# Side-chain changes in a minibinder against a class II aldolase/adducin domain protein

The surface this binder covers is made of helices flanked by loops and short stretches of strand, with nonpolar side chains lying among polar groups and exposed backbone. It belongs to a class II aldolase/adducin N-terminal domain-containing protein from Acetobacteraceae.

Target sequence: MTAPDSQNFDLIRLAEISRQLGQNKAFVQGGGGNTSVKDSNGKMWIKASGVELANVQAQDGFVCVDYTSICQKLATCKNESEYTNLIVSSIQSNGKEIKPLRPSIETGFHALLGLSVFHSHSVIANLLTCSHEGATIYSNLLPEAIWVDYASPGLPVTHSVMHNIQPERSHEQAAIFLLQNHGIIVAAATPDAAWQAHEDANKKIRDHFNLDKIDLALPPMMLADKEHLLFPDQAVYLSSNDLRTSKAGHETQQAYNYLRCTMDSLGLHPHYLPPDEADFLLNMEAEKYRQKVTKA

Starting binder, 76 residues: MSKIDEIIEESFEALDEGEIDEDKLLLLFIILRHYSQMGAINKKQRKQLKKIAKKAKKKKGAEKALKFIEEALKNS

Predicted complex (target, then binder):
């Protein structure tokens, strides 16, 4: 076998599909969601932190990283500082950047998985991942999917994905992970295959619950508070009033409202984050915000 | 030395340790699986992957990682 065809990498196609994913508020709220594609030279283009997925372009919004270096060193990371340093040190500069973008904090599990990886906070998938019944329902509905018990964002969830990886029987089959209280990951050989797997998984869940239309503009009957977190991104905008009232804050609140109203209608029971985890996330996000505003 | 050759060498070293670091071995073999999926493993390197698989079969704790090298060898 000769060297792989360089056209297996398709950053233009990744960007097009990423915008479609990011424009759907049922899948992506605020800065949530991230996508990637690998090449044959050990490089991966991954959505940059702080960029909305709906706005990415092939030449803007992705960061190139040495994903093989990440994989080589990930097992020795003991804490978030080491993990963050590993991710940052993996950045591959083209030498012309004025302000370097930072890769998503979720770069680790993208590096571990297939050649193209999509991660979203689908409210459809989160009807399973954020309910007590979801762990049982998924096993019958999506037997090919891997359930991953809740783990804190960053290094913990990356290690949980690593420990749950199973080899694919063929590159045609997508890998699907359901991350408890978080979202969905699909990994496939190409951006188009990853997109199709994401669509198919969400369609199966939607059909199971007889959901014809996903309406996030429901009346605000279910408002999140610090004691009722279904997923980690809620802690980001509950950490300050500025973030709570932002566009991303409203979108995340709409996702929470949709999940709770729909769970109530379906007879599903919300599985909230444990109180000590919610406190941990809220304190961490409040400290990040304080550091950001004092440095400005 | 190519990046693939570095990963191959590191894989042999990891397998030669008295007590295998299972996570490290898994991650090295995942990289080799990715290169195989991209068609980047040449004939010489494929022979080395076969040797890696043989050694991994004899190592307690390498069972999960072994599956990824076996998958890499099926892609040729």
């Amino acid at each position: 076998m000769t060297a792989p065809d360089s056209q297996n990498f398709d950053l233009i196609r990744l960007a097009e599909i990423s915008r479609q994913l990011g424009q759907n508020k049922a899948f992506v709220q605020g800065g949530g969601g991230n996508t990637s594609v690998k090449d044959s030279n050990g490089k991966m283009w991954i959505k940059a932190s702080g960029v909305e997925l709906a706005n990415v372009q092939a030449q803007d919004g992705f960061v190139c990283v040495d994903y093989t270096s990440i994989c080589q060193k990930l097992a020795t990371c003991k804490n978030e500082s080491e993990y963050t340093n590993l991710i940052v040190s993996s950045i591959q500069s083209n030498g012309k950047e004025i302000k370097p973008l930072r890769p998503s904090i979720e770069t680790g599990f993208h590096a571990l998985l297939g050649l193209s990886v999509f991660h979203s906070h689908s409210v459809i998938a989160n009807l399973l991942t954020c309910s007590h019944e979801g762990a049982t329902i998924y096993s019958n509905l999506l037997p090919e999917a891997i359930w991953v018990d809740y783990a804190s964002p960053g290094l913990p969830v990356t290690h949980s994905v690593m420990h749950n990886i199973q080899p694919e029987r063929s590159h045609e089959q997508a890998a699907i992970f359901l991350l408890q209280n978080h979202g969905i990951i699909v990994a496939a050989a190409t951006p188009d295959a990853a997109w199709q797997a994401h669509e198919d998984a969400n369609k199966k869940i939607r059909d199971h619950f007889n959901l014809d239309k996903i309406d996030l503009a429901l009346p605000p009957m279910m408002l999140a508070d610090k004691e009722h977190l279904l997923f980690p991104d809620q802690a980001v905008y509950l950490s300050s009033n500025d973030l709570r009232t932002s566009k991303a804050g409203h979108e995340t609140q709409q996702a929470y409202n949709y999940l709770r109203c729909t769970m109530d209608s379906l007879g599903l029971h919300p599985h909230y984050l444990p109180p000590d985890e919610a406190d941990f996330l809220l304190n961490m996000e409040a400290e990040k915000y304080r550091q950001k505003v004092t440095k400005a | 030395m190519s990046k693939i050759d570095e990963i191959i060498e590191e894989s042999f070293e990891a397998l030669d340790e008295g007590e295998i670091d299972e996570d490290k071995l898994l991650l090295l073999f995942i990289i080799l699986r990715h290169y195989s999926q991209m068609g980047a493993i040449n004939k010489k390197q494929r022979k080395q992957l076969k040797k890696i698989a043989k050694k991994a079969k004899k190592k307690k704790g390498a069972e999960k990682a072994l599956k990824f090298i076996e998958e890499a060898l099926k892609n040729s």

Binder helix 1 meets target Q72, helix 2 runs from target M162 past C71 to the loop around S40, and helix 4 lies against target I165 and P167. Every structure and every verdict on binding here is computed, not measured. Each step alters the working design, the best variant so far, and is compared with it.

## Step 1: K to Q at position 24

Predicted binding shows essentially no change. On helix 2, lysine and glutamine alike only graze target A75, so the charge seems to matter little. Binder Y35 loses its contact with target T68. The change is not kept.

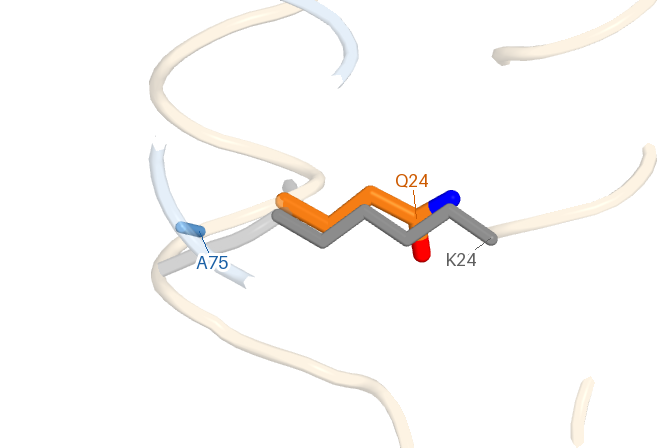
K to Q at position 24 beside target A75, with the old side chain gray, the new one orange and target residues blue. These views use one predicted model apiece and draw its polar contacts as dashes; the discussion ignores those that don't recur across predictions.

## Step 2: E to V at position 10 and F to W at position 68

One would expect this variant to bind about as tightly as the working design. On helix 1, valine gives up the glutamate's hydrogen bond to target Q72, and binder K3 trades Q72 for a salt bridge with target D66. On helix 4, tryptophan keeps the phenylalanine's contacts with target I165 and P167 and adds Q166. Neither change is retained.

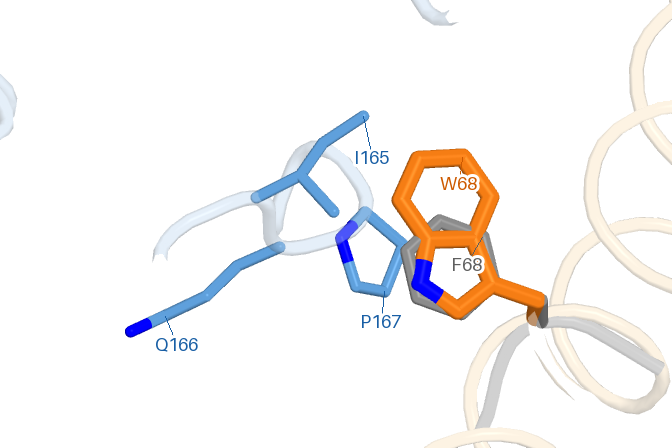
F to W at position 68, with target I165, Q166 and P167.

## Step 3: F to W at position 68

With tryptophan alone, the variant is modelled to be about as good a binder as the working design. The larger ring again reaches target Q166, and binder R33 pairs with target E168, without evident benefit. Comparison with step 2 suggests that the hydrogen bond from binder E10 is dispensable. Phenylalanine stays.

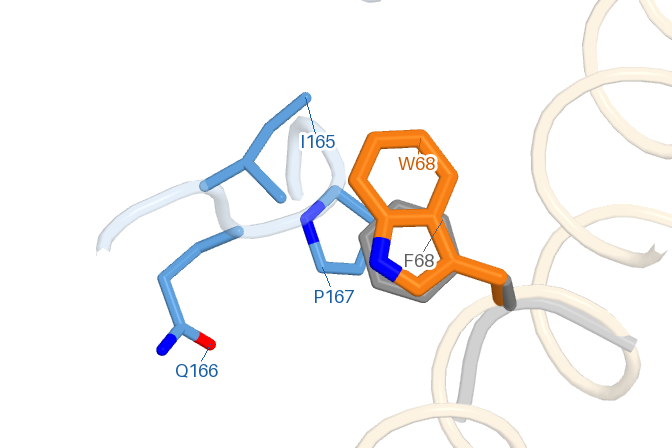
F to W at position 68 as a single change, beside target I165, Q166 and P167.

## Step 4: R to Y at position 33

The predicted effect on binding is favorable. Arginine on helix 2 only brushes target L112, whereas tyrosine rests against target P167, a common pairing of aromatic ring and proline. Binder I30 also gains contact with target L112 and I165, and binder H34 bonds to the L112 backbone. The benefit could come from the ring, these adjustments or the removal of arginine. Y33 enters the working design.

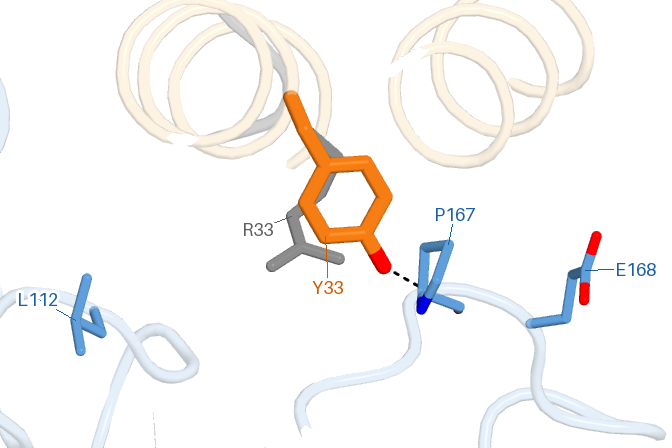
R to Y at position 33, with target L112, P167 and E168.

## Step 5: L to Y at position 27

Computed binding is greatly weakened. Leucine on helix 2 sits among the nonpolar target residues C71, L74, A75 and M162. Tyrosine keeps these neighbors, adds target L112 and hydrogen-bonds to H159, but binder I30, M38 and K64 lose contacts. A plausible reading is that the longer, more polar side chain fits poorly and displaces the rest of the interface. Leucine stays.

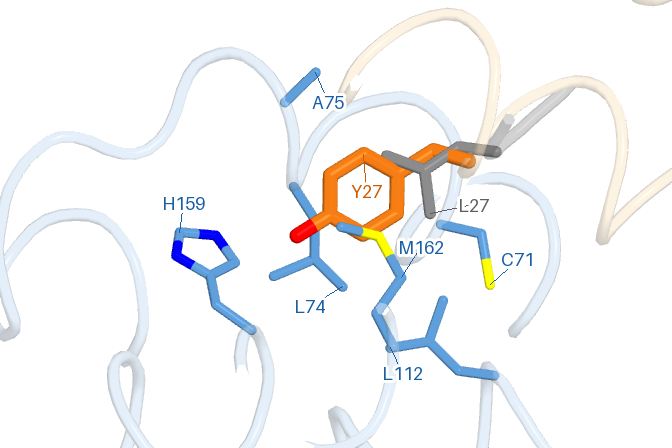
L to Y at position 27 among target C71, L74, A75, L112, H159 and M162.

## Step 6: I to H at position 7 and N to I at position 75

The pair is predicted to reduce affinity. Histidine on helix 1 lies against target Q72 as isoleucine does, while binder K3 shifts from Q72 to target D66 and T68. Position 75, on helix 4, has no lasting target contact in either form. The contacts do not explain the loss or assign it to either change, and both are dropped.

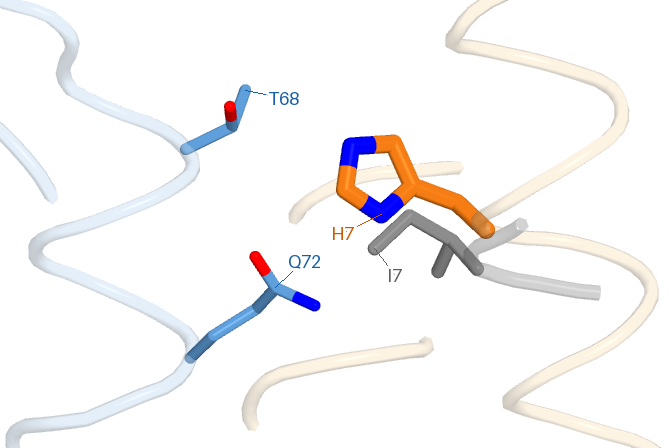
I to H at position 7, with target T68 and Q72.

## Step 7: E to K at position 10 and Y to K at position 35

Predicted binding decreases. Lysine at position 10 preserves the hydrogen bond to target Q72, though binder K3 loses its own. At position 35 on helix 2, a ring lying against target G42 and T68 gives way to a hydrogen bond with the backbone of target S40. Losing the ring may be the cost, but the changes are not separated. Neither is kept.

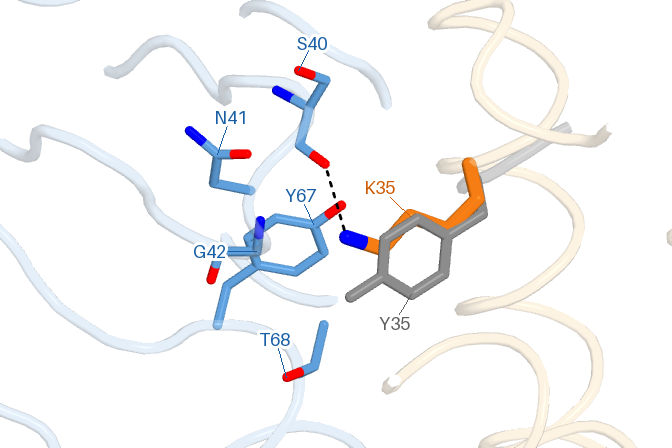
Y to K at position 35, with target S40, N41, G42, Y67 and T68.

## Step 8: H to V at position 34

One would expect binding about as tight as before. Histidine on helix 2 touches target Y67 and L113 and hydrogen-bonds to the backbone of L112 and L113. Valine cannot make those bonds and instead leans on target K38 and Y67. Nonpolar contact, together with shifts elsewhere, may compensate. The working design keeps histidine.

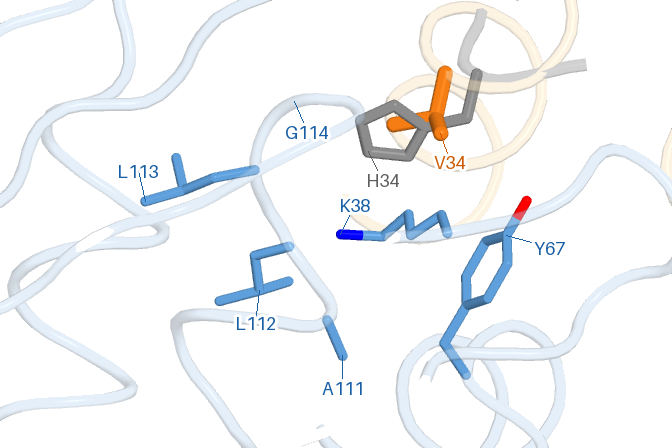
H to V at position 34, with target K38, Y67 and A111 through G114.

## Step 9: K to L at position 24 and F to Y at position 68

This variant is modelled as a worse binder than the working design. Leucine only skims target Q72 and A75. Tyrosine keeps the ring's contacts with target I165, Q166 and P167 and adds a hydrogen bond to the Q166 backbone, while binder K64 loses touch with target H163. The new bond may not repay stripping water from the hydroxyl, but the leucine could equally be responsible. Both changes are set aside.

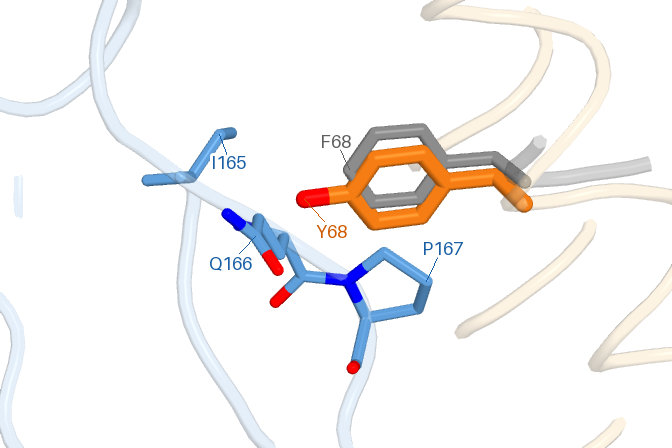
F to Y at position 68, with target I165, Q166 and P167.

## Step 10: Q to M at position 37

The computed effect on binding is negligible. Glutamine on helix 2 makes glancing contact with target L115, while methionine settles against target H171. The added nonpolar contact apparently counts for little, and glutamine remains.

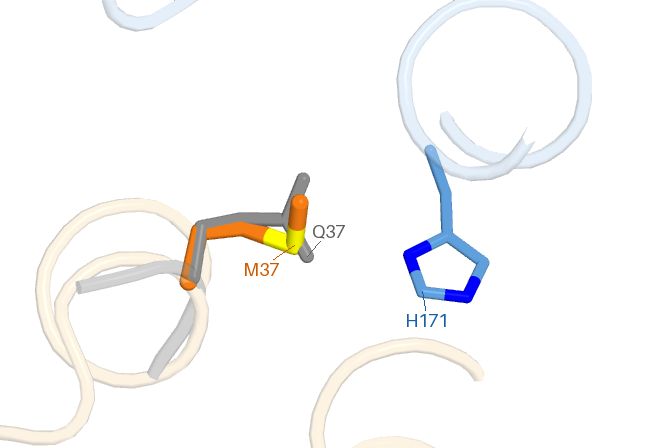
Q to M at position 37 beside target H171.

## Step 11: Y to F at position 35

Predicted binding improves on the working design. Phenylalanine retains the contacts with target G42 and T68 and adds S40. Only the hydroxyl is removed, so a plain ring probably sits more comfortably against this loop. That reading also fits step 7, where the ring is absent. F35 is carried forward.

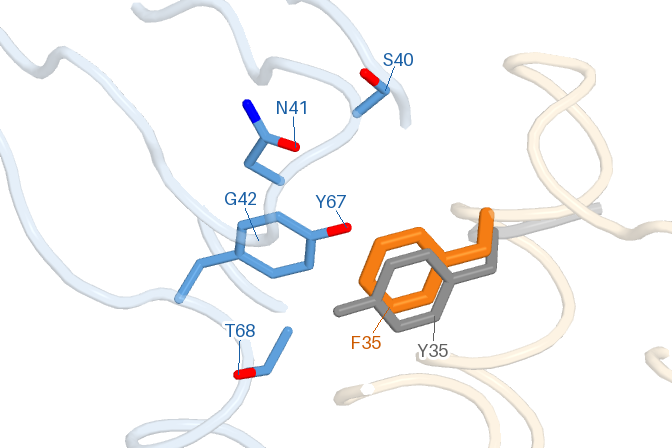
Y to F at position 35, with target S40, N41, G42, Y67 and T68.

## Step 12: Y to H at position 33

The change is predicted to be roughly neutral for affinity. Tyrosine touches target P167 and hydrogen-bonds to the backbone of E168, whereas histidine holds no persistent target contact. Those interactions therefore seem unnecessary, and the gain in step 4 may owe more to replacing arginine. Tyrosine stays.

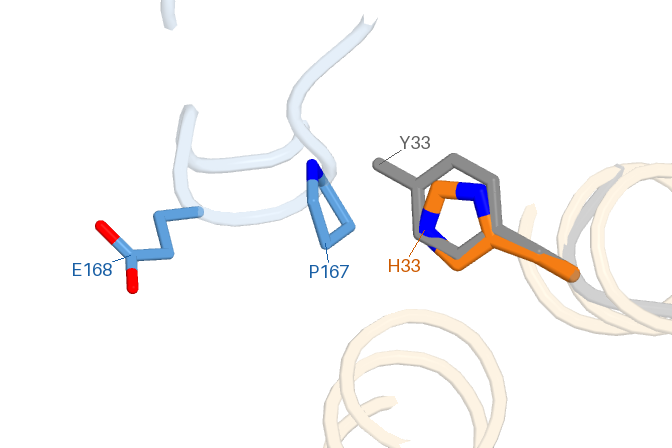
Y to H at position 33, with target P167 and E168.

## Step 13: Q to E at position 37

Computed binding hardly moves. In the working design, glutamine now touches target L115 and H171 and hydrogen-bonds to the latter. Glutamate does the same, while bringing its negative charge near target E168. Any repulsion appears small or offset. The change is not adopted.

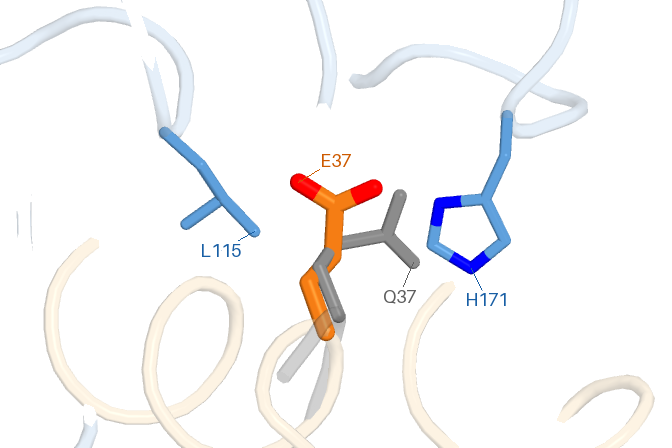
Q to E at position 37, with target L115 and H171.

## Step 14: K to R at position 3 and E to R at position 71

One would expect this variant to bind more tightly than the working design. On helix 1, lysine hydrogen-bonds to target Q72, while arginine's broader head reaches both T68 and Q72. On helix 4, glutamate lies against target P167, E168 and R169, while arginine concentrates on P167 and bonds to its backbone. Binder L27 and I30 lose some nonpolar contact. The added hydrogen bonds, or removal of an acid near target E168, may account for the gain, but neither change is tested alone. Both are kept.

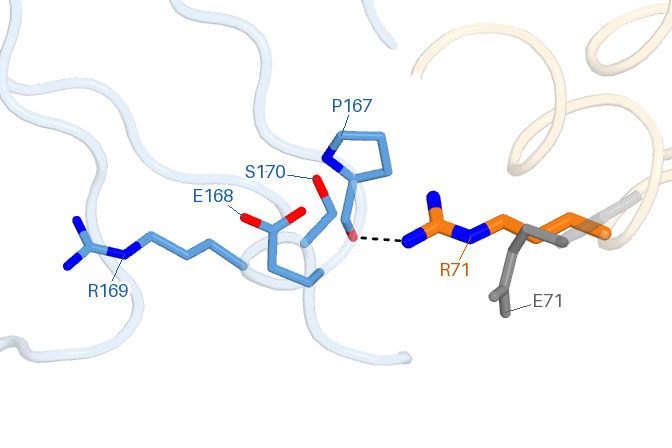
E to R at position 71, with target P167, E168, R169 and S170.

## The resulting design

The best design overall carries K to R at position 3, R to Y at position 33, Y to F at position 35 and E to R at position 71. It is predicted to bind far better than the start, and its interface is modelled with confidence.

Final sequence: MSRIDEIIEESFEALDEGEIDEDKLLLLFIILYHFSQMGAINKKQRKQLKKIAKKAKKKKGAEKALKFIERALKNS

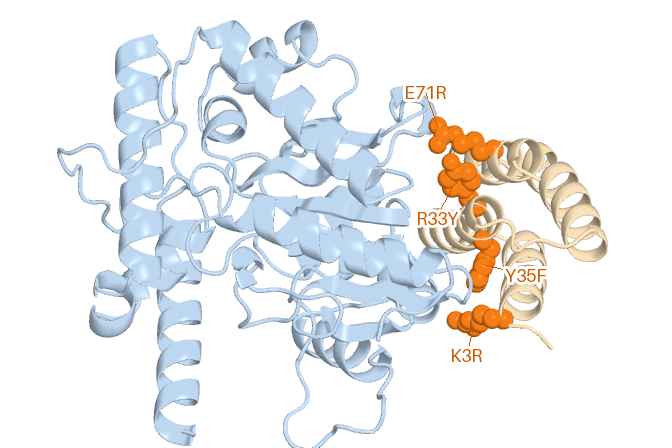
The whole final complex, with the target pale blue, the binder pale orange and side chains that differ from the start as orange spheres.

## What this target wants from a binder

The predictions favor a largely nonpolar face on helix 2, with leucine at position 27 against target C71 and M162 and phenylalanine at position 35 against the S40 loop and T68. Binder I31 and M38 extend this face, and binder D23 bonds to target H163, though none of these is varied. Tyrosine or histidine suits position 33, while positions 34 and 37 tolerate the alternatives tried.

On the flanks, the predictions favor arginines at positions 3 and 71 taken together, hydrogen-bonding to target T68 and Q72 and to the P167 backbone. Binder I7 lies against target Q72, and either phenylalanine or tryptophan at position 68 covers target I165 and P167.

They argue most strongly against tyrosine at position 27, and also against arginine at 33 and a ring hydroxyl at 35. Histidine at 7, lysine at 35 and tyrosine at 68 are suspect, although each appears only alongside another change. On this surface, an extra hydrogen bond does not by itself mean better predicted binding.